Designing a minibinder for a bacterial DUF6036 domain-containing protein

The target is a bacterial DUF6036 domain-containing protein, or possibly one domain of it.

Target sequence: MKQSTSTDFPTLWKVIDRLDQASILYMLTGSMALNVYGHARATNDMDIVVQISDQNVQKLFRLFEKDFYVSQEAIKEAVANESLFNIIDNETVFKVDLIVAKKDSFSKQQFDRRREIKIGNRTIFVISPEDLILSKLEWSQESLSEIQENDIKNIMRVLDKGLDKKYLETWASARGFKERLKKIYDAVGYQS

Starting binder sequence: MLIEKIRRFAERFRLDPSVRRVLERIRDRVLAAEEAGDEREYRRLDRLVDLIYEAESRRRRRR

Computed backbone of the complex, before any changes:
């Protein structure tokens, strides 16, 4: 059986190719990253974390302007605020969220931990499973939706001993969601 | 309805041809989603229209 990317999006490969052409470091995150770790569900969301600065703004705009809806002003604002900007493929009408990486040591560590994943004869960089769990916990500041909680449980069950639990516990504690992580551990039968 | 929202958006602004083309593609997808009863796709397309509208509005407030 050939490995599926969970979606057959020419839009994804257009974006990845251009980020590579521009020598911009990136990692796939969000729902598409879940499919890498054996959790298959349909998703239309395409989220990519990118390491960019002011010097990349004009280059990025020019790379996408001919066949994507893109705002140079939105890129500038996203860089200045370490937030995100959207692009929309004019042909497929799929949206890609380009999330500007923060410059702190935690973000740099996440990029150092990226996983290189082969899909056929191509490669793509994906957020580590530990950092994907941490990002879901952080996005859901107070509580996780049932779907998000199940996503985390599935990653934990599939990877089991392959998951770096010490790393997870260290950073969950440092970022204030130790108890939420503990609850999920209990649900999947992990011992802390 | 979302089709009329797209038409009013296109009438309100003098849009670049590339922006008009993406709105036309969205409109075509909206028609297909309505015919199929695909509410998830309809909501996705509605959010895209909102994103483009906000971006175009913001551009016009800056000189």

Every structure and binding outcome here is predicted by computation, and none is measured in a laboratory.

The starting binder is our first template, the design to beat. What happens with leucine in place of its Arg25, serine in place of Ile26, isoleucine in place of Arg44 and tryptophan in place of Ala55?

Prediction: Computed binding goes down sharply. In the template, Arg25 and Arg44 hydrogen-bond to the target's backbone at Asn90 and Val93 respectively, Ile26 rests on target Val93, and Ala55 on target Tyr69. The variant cannot be placed reliably, so no single swap takes the blame.

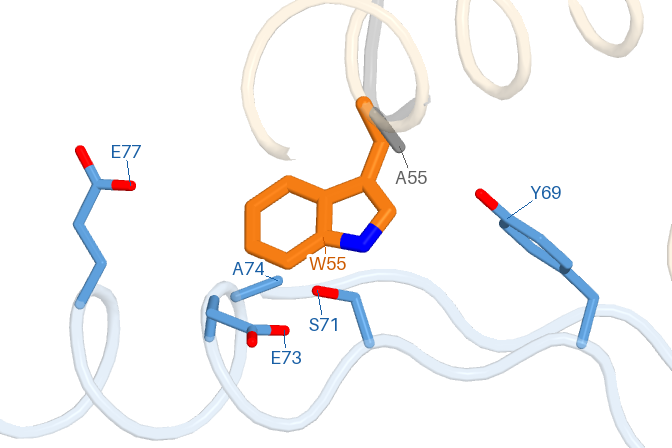
Tryptophan in place of Ala55, overlaid on the template's pose near target Tyr69 and Ser71, with the old side chain gray, the new one orange and target residues blue. The close-ups each come from a single predicted structure, whose polar contacts are dashed; a bond that most other predictions lack is treated as absent in the text.

What about leucine in place of Arg44, with tyrosine in place of each of Ala55, Glu56 and Arg62?

Prediction: The variant badly underperforms in silico. It gives up the side chains that bond to the target's Val93 backbone (Arg44), Tyr69 (Glu56) and Glu77 (Arg62), and adds bulk beside Tyr69. Any of this may matter, but its pose is too uncertain to tell.

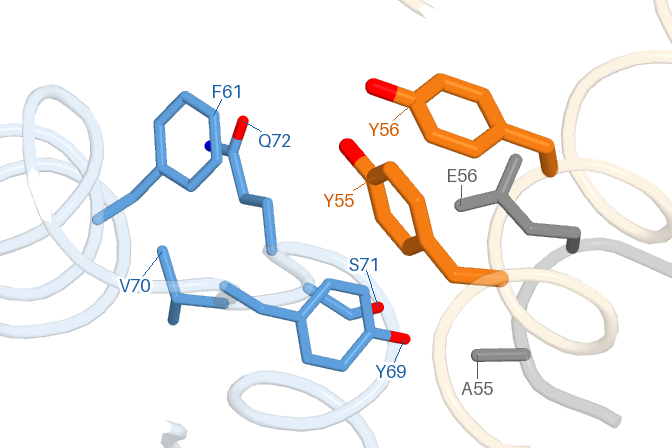
Tyrosines in place of Ala55 and Glu56, with target Tyr69, Val70 and Ser71.

How does the binder fare with lysine in place of Arg25, methionine in place of Leu45, glutamine in place of Leu48 and phenylalanine in place of Ile52?

Prediction: Predicted affinity falls steeply, and no dependable pose emerges. The template's Leu45 only grazes the target, but Leu48 lies against target Ile88, Val93 and Lys95, and Ile52 against Tyr69 and Ile88. A polar amide and a large ring may fit this mostly greasy patch poorly.

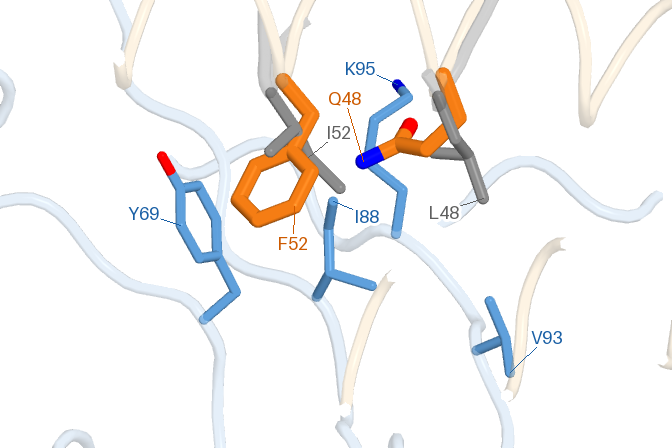
Glutamine in place of Leu48 and phenylalanine in place of Ile52, overlaid on the template's pose near target Tyr69, Ile88, Val93 and Lys95.

Suppose we put aspartate in place of Glu41, threonine in place of Arg44, lysine in place of Ile52 and glutamine in place of Glu56. What follows?

Prediction: Computed binding drops a long way, so the starting design remains the template. Binder Glu41 hardly reaches the target, whereas Arg44 lies along target Asn44 and Phe94. Losing that arginine, or bringing a charge against target Ile88, could be costly, though there is no trustworthy pose to check.

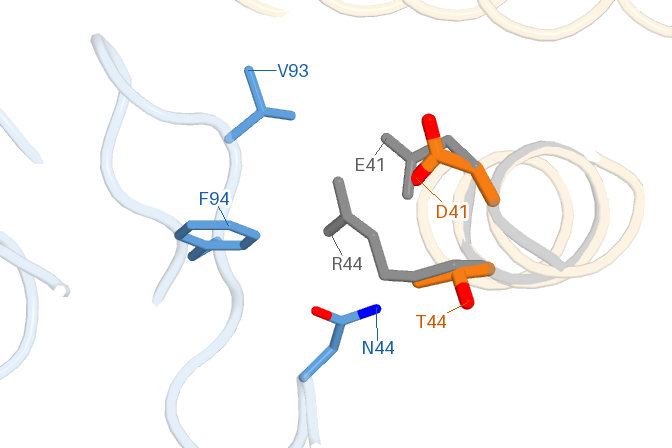
Threonine in place of Arg44 and aspartate in place of Glu41, overlaid on the template's pose near target Asn44, Val93 and Phe94.

On the binder's second helix, what comes of threonine in place of Val19 and leucine in place of Val22?

Prediction: Predicted affinity rises greatly, and this becomes the template. Thr19 touches target Tyr69 just as valine does. Where Val22 meets only target Asn90, the longer leucine also reaches Tyr69 and Ile88, plausibly filling a hydrophobic gap. Elsewhere, the backbone of binder Ile52 gains a hydrogen bond to Tyr69, while Leu51 loses touch with target Asn86.

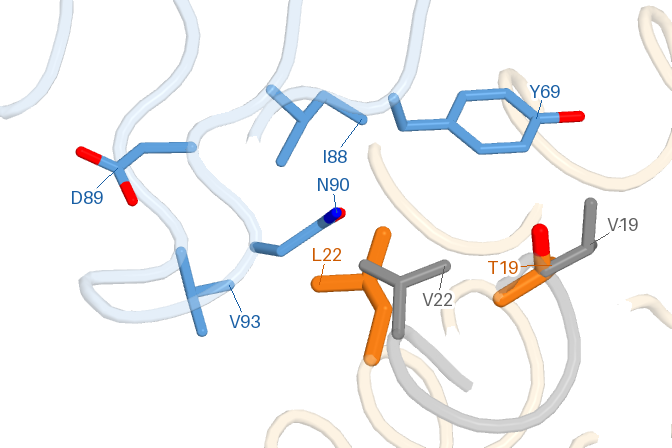
Leucine in place of Val22 and threonine in place of Val19, with target Tyr69, Ile88 and Asn90.

Further along that helix, what do asparagine in place of Arg25 and tryptophan in place of Arg29 do?

Prediction: The pair underperforms heavily in silico. The template's arginines lie over target Val93 and hydrogen-bond to the backbone at Asn90 and Thr92. Asparagine may be too short or tryptophan too bulky, but the variant's position on the target is unresolved.

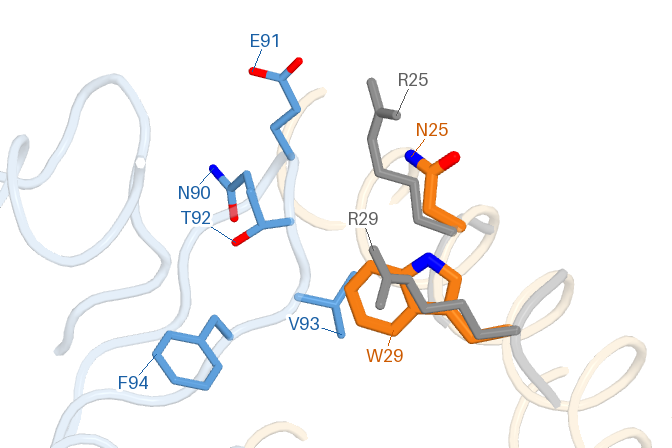
Tryptophan in place of Arg29 and asparagine in place of Arg25, overlaid on the template's pose near target Asn90, Thr92 and Val93.

And what do lysine in place of Arg25 and leucine in place of Arg29 do?

Prediction: Computed binding goes up, and both swaps enter the template. Lys25 keeps the bond to the target's Asn90 backbone and adds one to that of Glu91. Leu29 loses the bond to target Thr92 but still covers Val93. Lysine's amine suits backbone carbonyls and leucine suits a valine, so either could contribute.

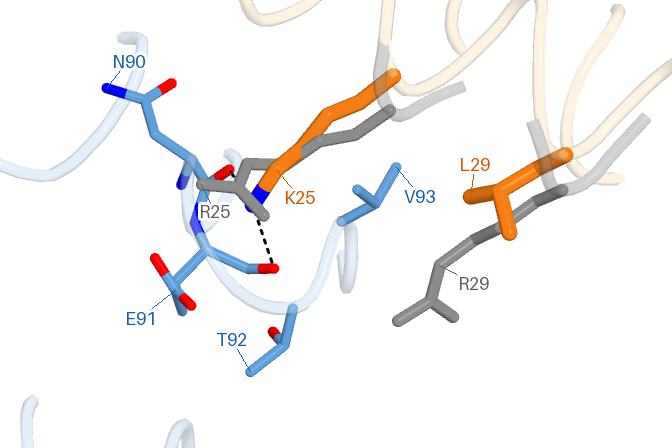
Lysine in place of Arg25 and leucine in place of Arg29, with target Asn90 through Val93.

On the third helix, what is the effect of asparagine in place of Ala55 and leucine in place of Arg58?

Prediction: Predicted affinity holds about level, and the template stays. Asn55 keeps contact with target Tyr69 and adds Ser71. Leu58 trades a salt bridge to target Glu77 for packing against Glu73, Ala74 and Glu77, and binder Arg59 now meets Glu73. The gains and the loss may cancel.

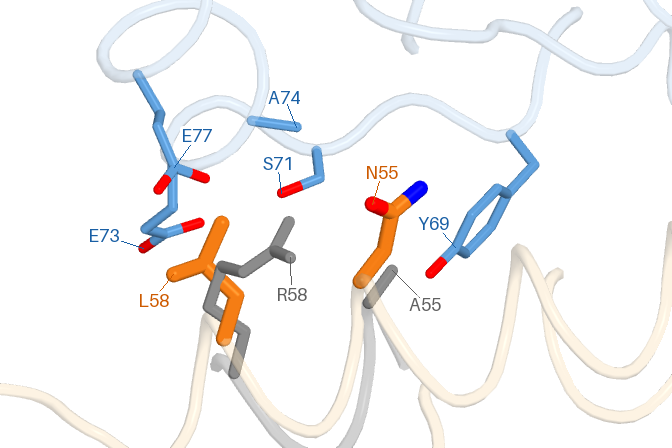
Leucine in place of Arg58 and asparagine in place of Ala55, with target Tyr69, Ser71, Glu73 and Glu77.

What if asparagine in place of Ala55 and leucine in place of Arg58 come with isoleucine in place of Phe9 and valine in place of Leu51?

Prediction: This design outperforms the template in silico, and all four swaps carry forward. Asn55 and Leu58 make the same contacts as in the previous round, so the difference points to the added pair, alone or in concert with them. Val51 touches target Asn86 and Ile88, where the template's Leu51 touches Asn86 and Lys95, perhaps a better hydrophobic fit. Position 9 has no lasting target contact either way, though it could act through the binder's fold.

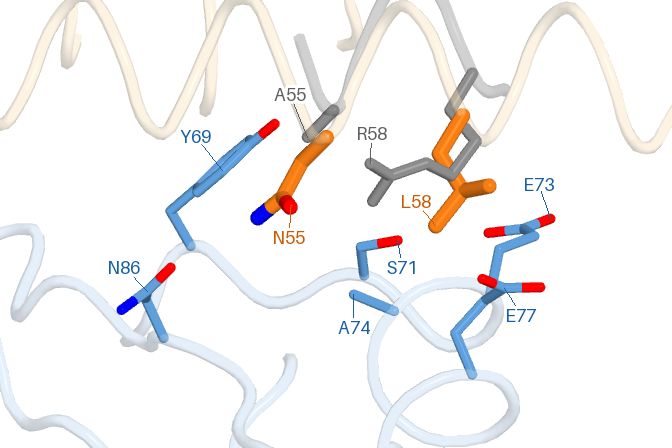
Leucine in place of Arg58 and asparagine in place of Ala55, with target Tyr69, Ser71, Glu77 and Asn86.

How about valine in place of Thr19 and glutamine in place of Arg63?

Prediction: Computed binding is essentially unchanged, and neither swap is kept. Valine sits on target Tyr69 as threonine does, and neither residue at 63 engages the target steadily. This suggests that Leu22 supplies most of the gain in the fifth round.

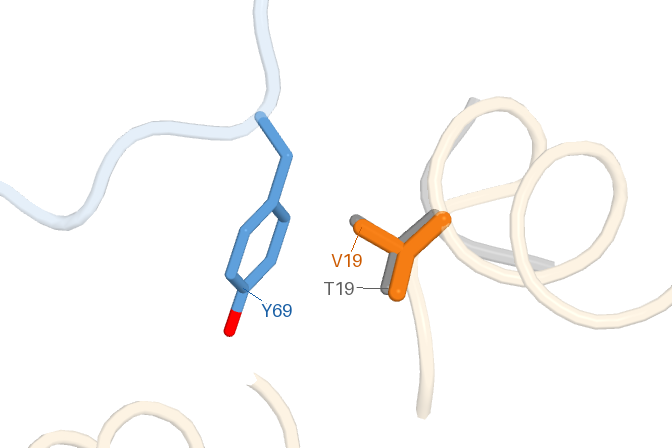
Valine in place of Thr19, with target Tyr69.

What should we expect from isoleucine in place of Leu22 and aspartate in place of Glu56?

Prediction: Predicted affinity falls. Ile22 keeps target Ile88 and Val93 and picks up Asn90, but leaves Tyr69. The shorter Asp56 loses glutamate's hydrogen bond and packing with that tyrosine. Binder Ile52 also loses its backbone bond to Tyr69, although Asn55 gains a bond there, and Leu58 parts from target Glu73. A looser hold on Tyr69 is the likely cause.

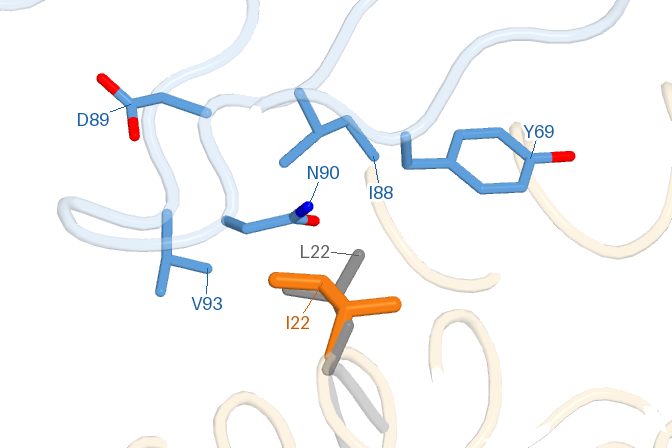
Isoleucine in place of Leu22, with target Tyr69, Ile88, Asn90 and Val93.

Take glutamate in place of both Leu29 and Val51, leucine in place of Ile52 and isoleucine in place of Asn55. Where does that leave us?

Prediction: Computed binding goes down by a wide margin. Glu29 scarcely reaches target Val93, and Glu51 leaves Ile88 to hydrogen-bond with Asn86 and lie against Lys95. Leu52 lacks the backbone bond to target Tyr69, and Ile55 loses Ser71. The binder's Lys25, Arg44 and Leu48 also shed contacts. Charges beside the hydrophobic patch may unsettle the whole interface, though no swap is tested alone.

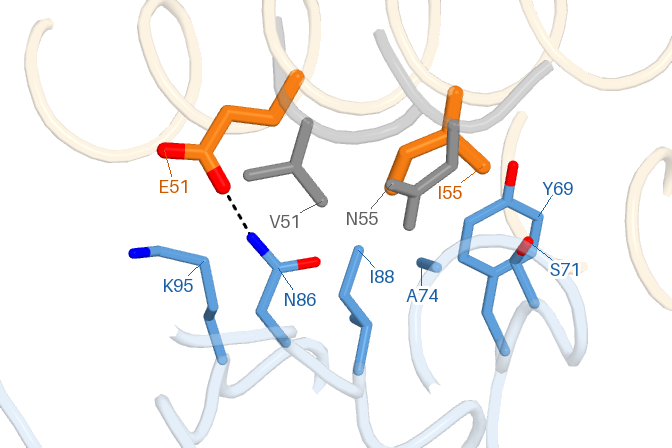
Isoleucine in place of Asn55 and glutamate in place of Val51, with target Tyr69, Asn86, Ile88 and Lys95.

What happens with tyrosine in place of Thr19 and histidine in place of Leu22?

Prediction: In silico, the variant underperforms severely. The binder adopts a different pose, with Tyr19 spreading from target Tyr69 onto Val70 and Ser71. His22 touches target Glu65 and Tyr69 and bonds to the backbone of Phe68 and Val70. These contacts apparently cannot replace leucine's packing on Ile88 and Val93.

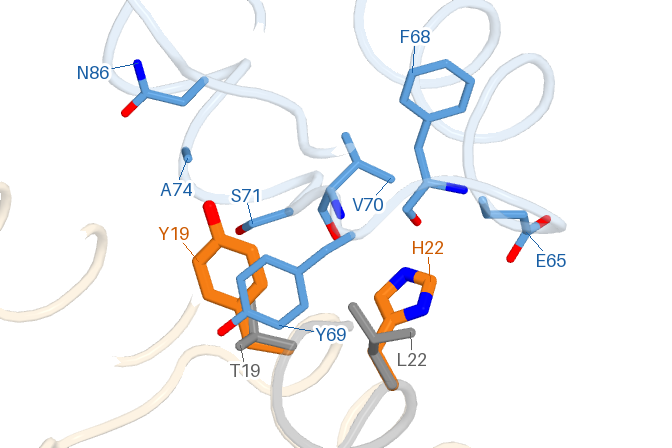
Histidine in place of Leu22 and tyrosine in place of Thr19, with the old binder overlaid on the new pose near target Glu65, Phe68, Tyr69 and Val70.

And with isoleucine in place of Thr19 and lysine in place of Arg40?

Prediction: Predicted affinity barely moves, so the template stands. Isoleucine, beta-branched like threonine and valine, rests on target Tyr69 as they do. Arg40 only brushes target Ala42 and Thr43, and lysine brushes Ala42, so little seems at stake there.

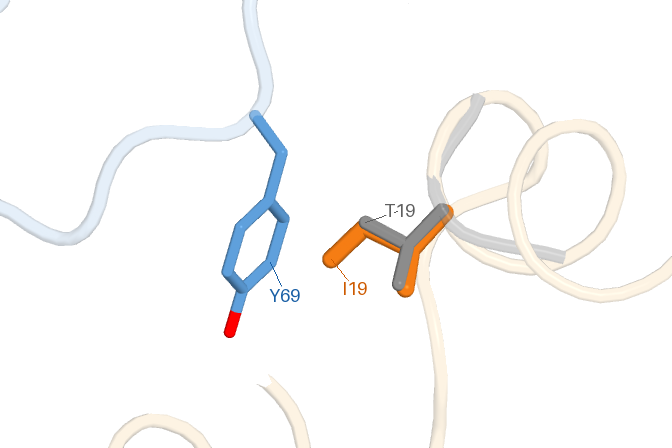
Isoleucine in place of Thr19, with target Tyr69.

How do lysine in place of Leu29 and asparagine in place of Leu58 compare with the template?

Prediction: They roughly match it in silico and are not adopted. Lys29 still covers target Val93, presumably with the hydrocarbon part of its side chain. Asn58 gives up leucine's packing on the target's helix and only skims Glu77, which suggests that this packing is dispensable.

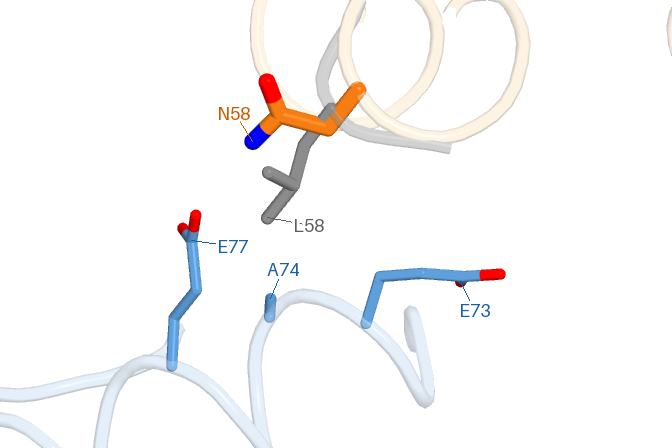
Asparagine in place of Leu58, with target Glu73, Ala74 and Glu77.

What does valine in place of both Leu45 and Leu48 do?

Prediction: Computed binding stays about the same, and the leucines remain. Position 45 makes no stable target contact in either form. Val48 keeps target Ile88 but lets go of Val93 and Lys95, while binder Arg40 settles against target Ala42. Ile88 may be the contact that matters most at 48.

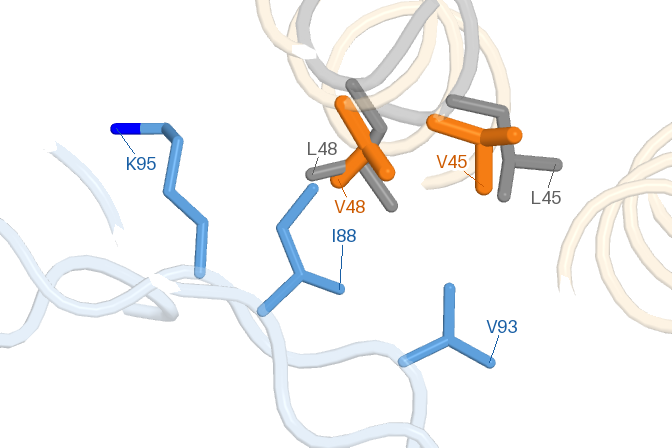
Valines in place of Leu48 and Leu45, with target Ile88, Val93 and Lys95.

What about glutamine in place of Arg40 and methionine in place of Arg59?

Prediction: There is no real change in predicted affinity, and the template is retained. Gln40 loses an already faint contact. Met59 keeps target Glu73 and adds Ser71, while binder Glu56 stops packing against Tyr69, possibly an even trade.

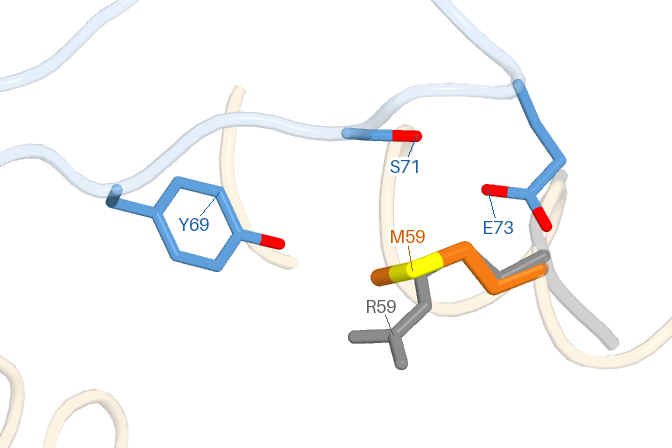
Methionine in place of Arg59, with target Tyr69, Ser71 and Glu73.

The best design overall is the template from the ninth round, which far outperforms the start in silico and has a confidently predicted interface. It carries the new residues Ile9, Thr19, Leu22, Lys25, Leu29, Val51, Asn55 and Leu58.

Final binder sequence: MLIEKIRRIAERFRLDPSTRRLLEKIRDLVLAAEEAGDEREYRRLDRLVDVIYENESLRRRRR

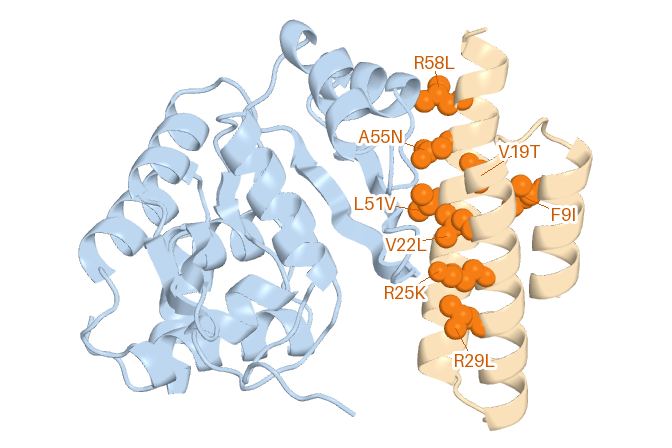
The whole final complex, with the target pale blue, the binder pale orange and side chains that differ from the start as orange spheres.

So what does this target want from a binder? The predictions favor aliphatic side chains covering its Tyr69, Ile88 and Val93. On the binder, that means leucine at 22, isoleucine at 26 and 52, leucine or valine at 48, and possibly valine at 51. Position 19 accepts valine, threonine or isoleucine, and position 29 can cover Val93 with leucine or lysine.

Around that patch, the favored designs keep hydrogen bonds from binder Lys25 and Arg44 to the target's backbone at Asn90 and Val93, and from binder Glu56 and the Ile52 backbone to Tyr69. Binder Asn55 lies against target Tyr69 and Ser71, and Arg62 pairs with target Glu77. Binder positions 40, 58, 59 and 63 appear tolerant.

The predictions disfavor designs that loosen the hold on Tyr69, bring aromatic rings to binder positions 19, 22, 29, 52 or 55, put glutamate at 29 and 51, put polar or charged side chains at 26, 48 or 52, or replace Arg44. Each of those swaps comes in company with others, so the warnings apply most firmly to the combinations tried.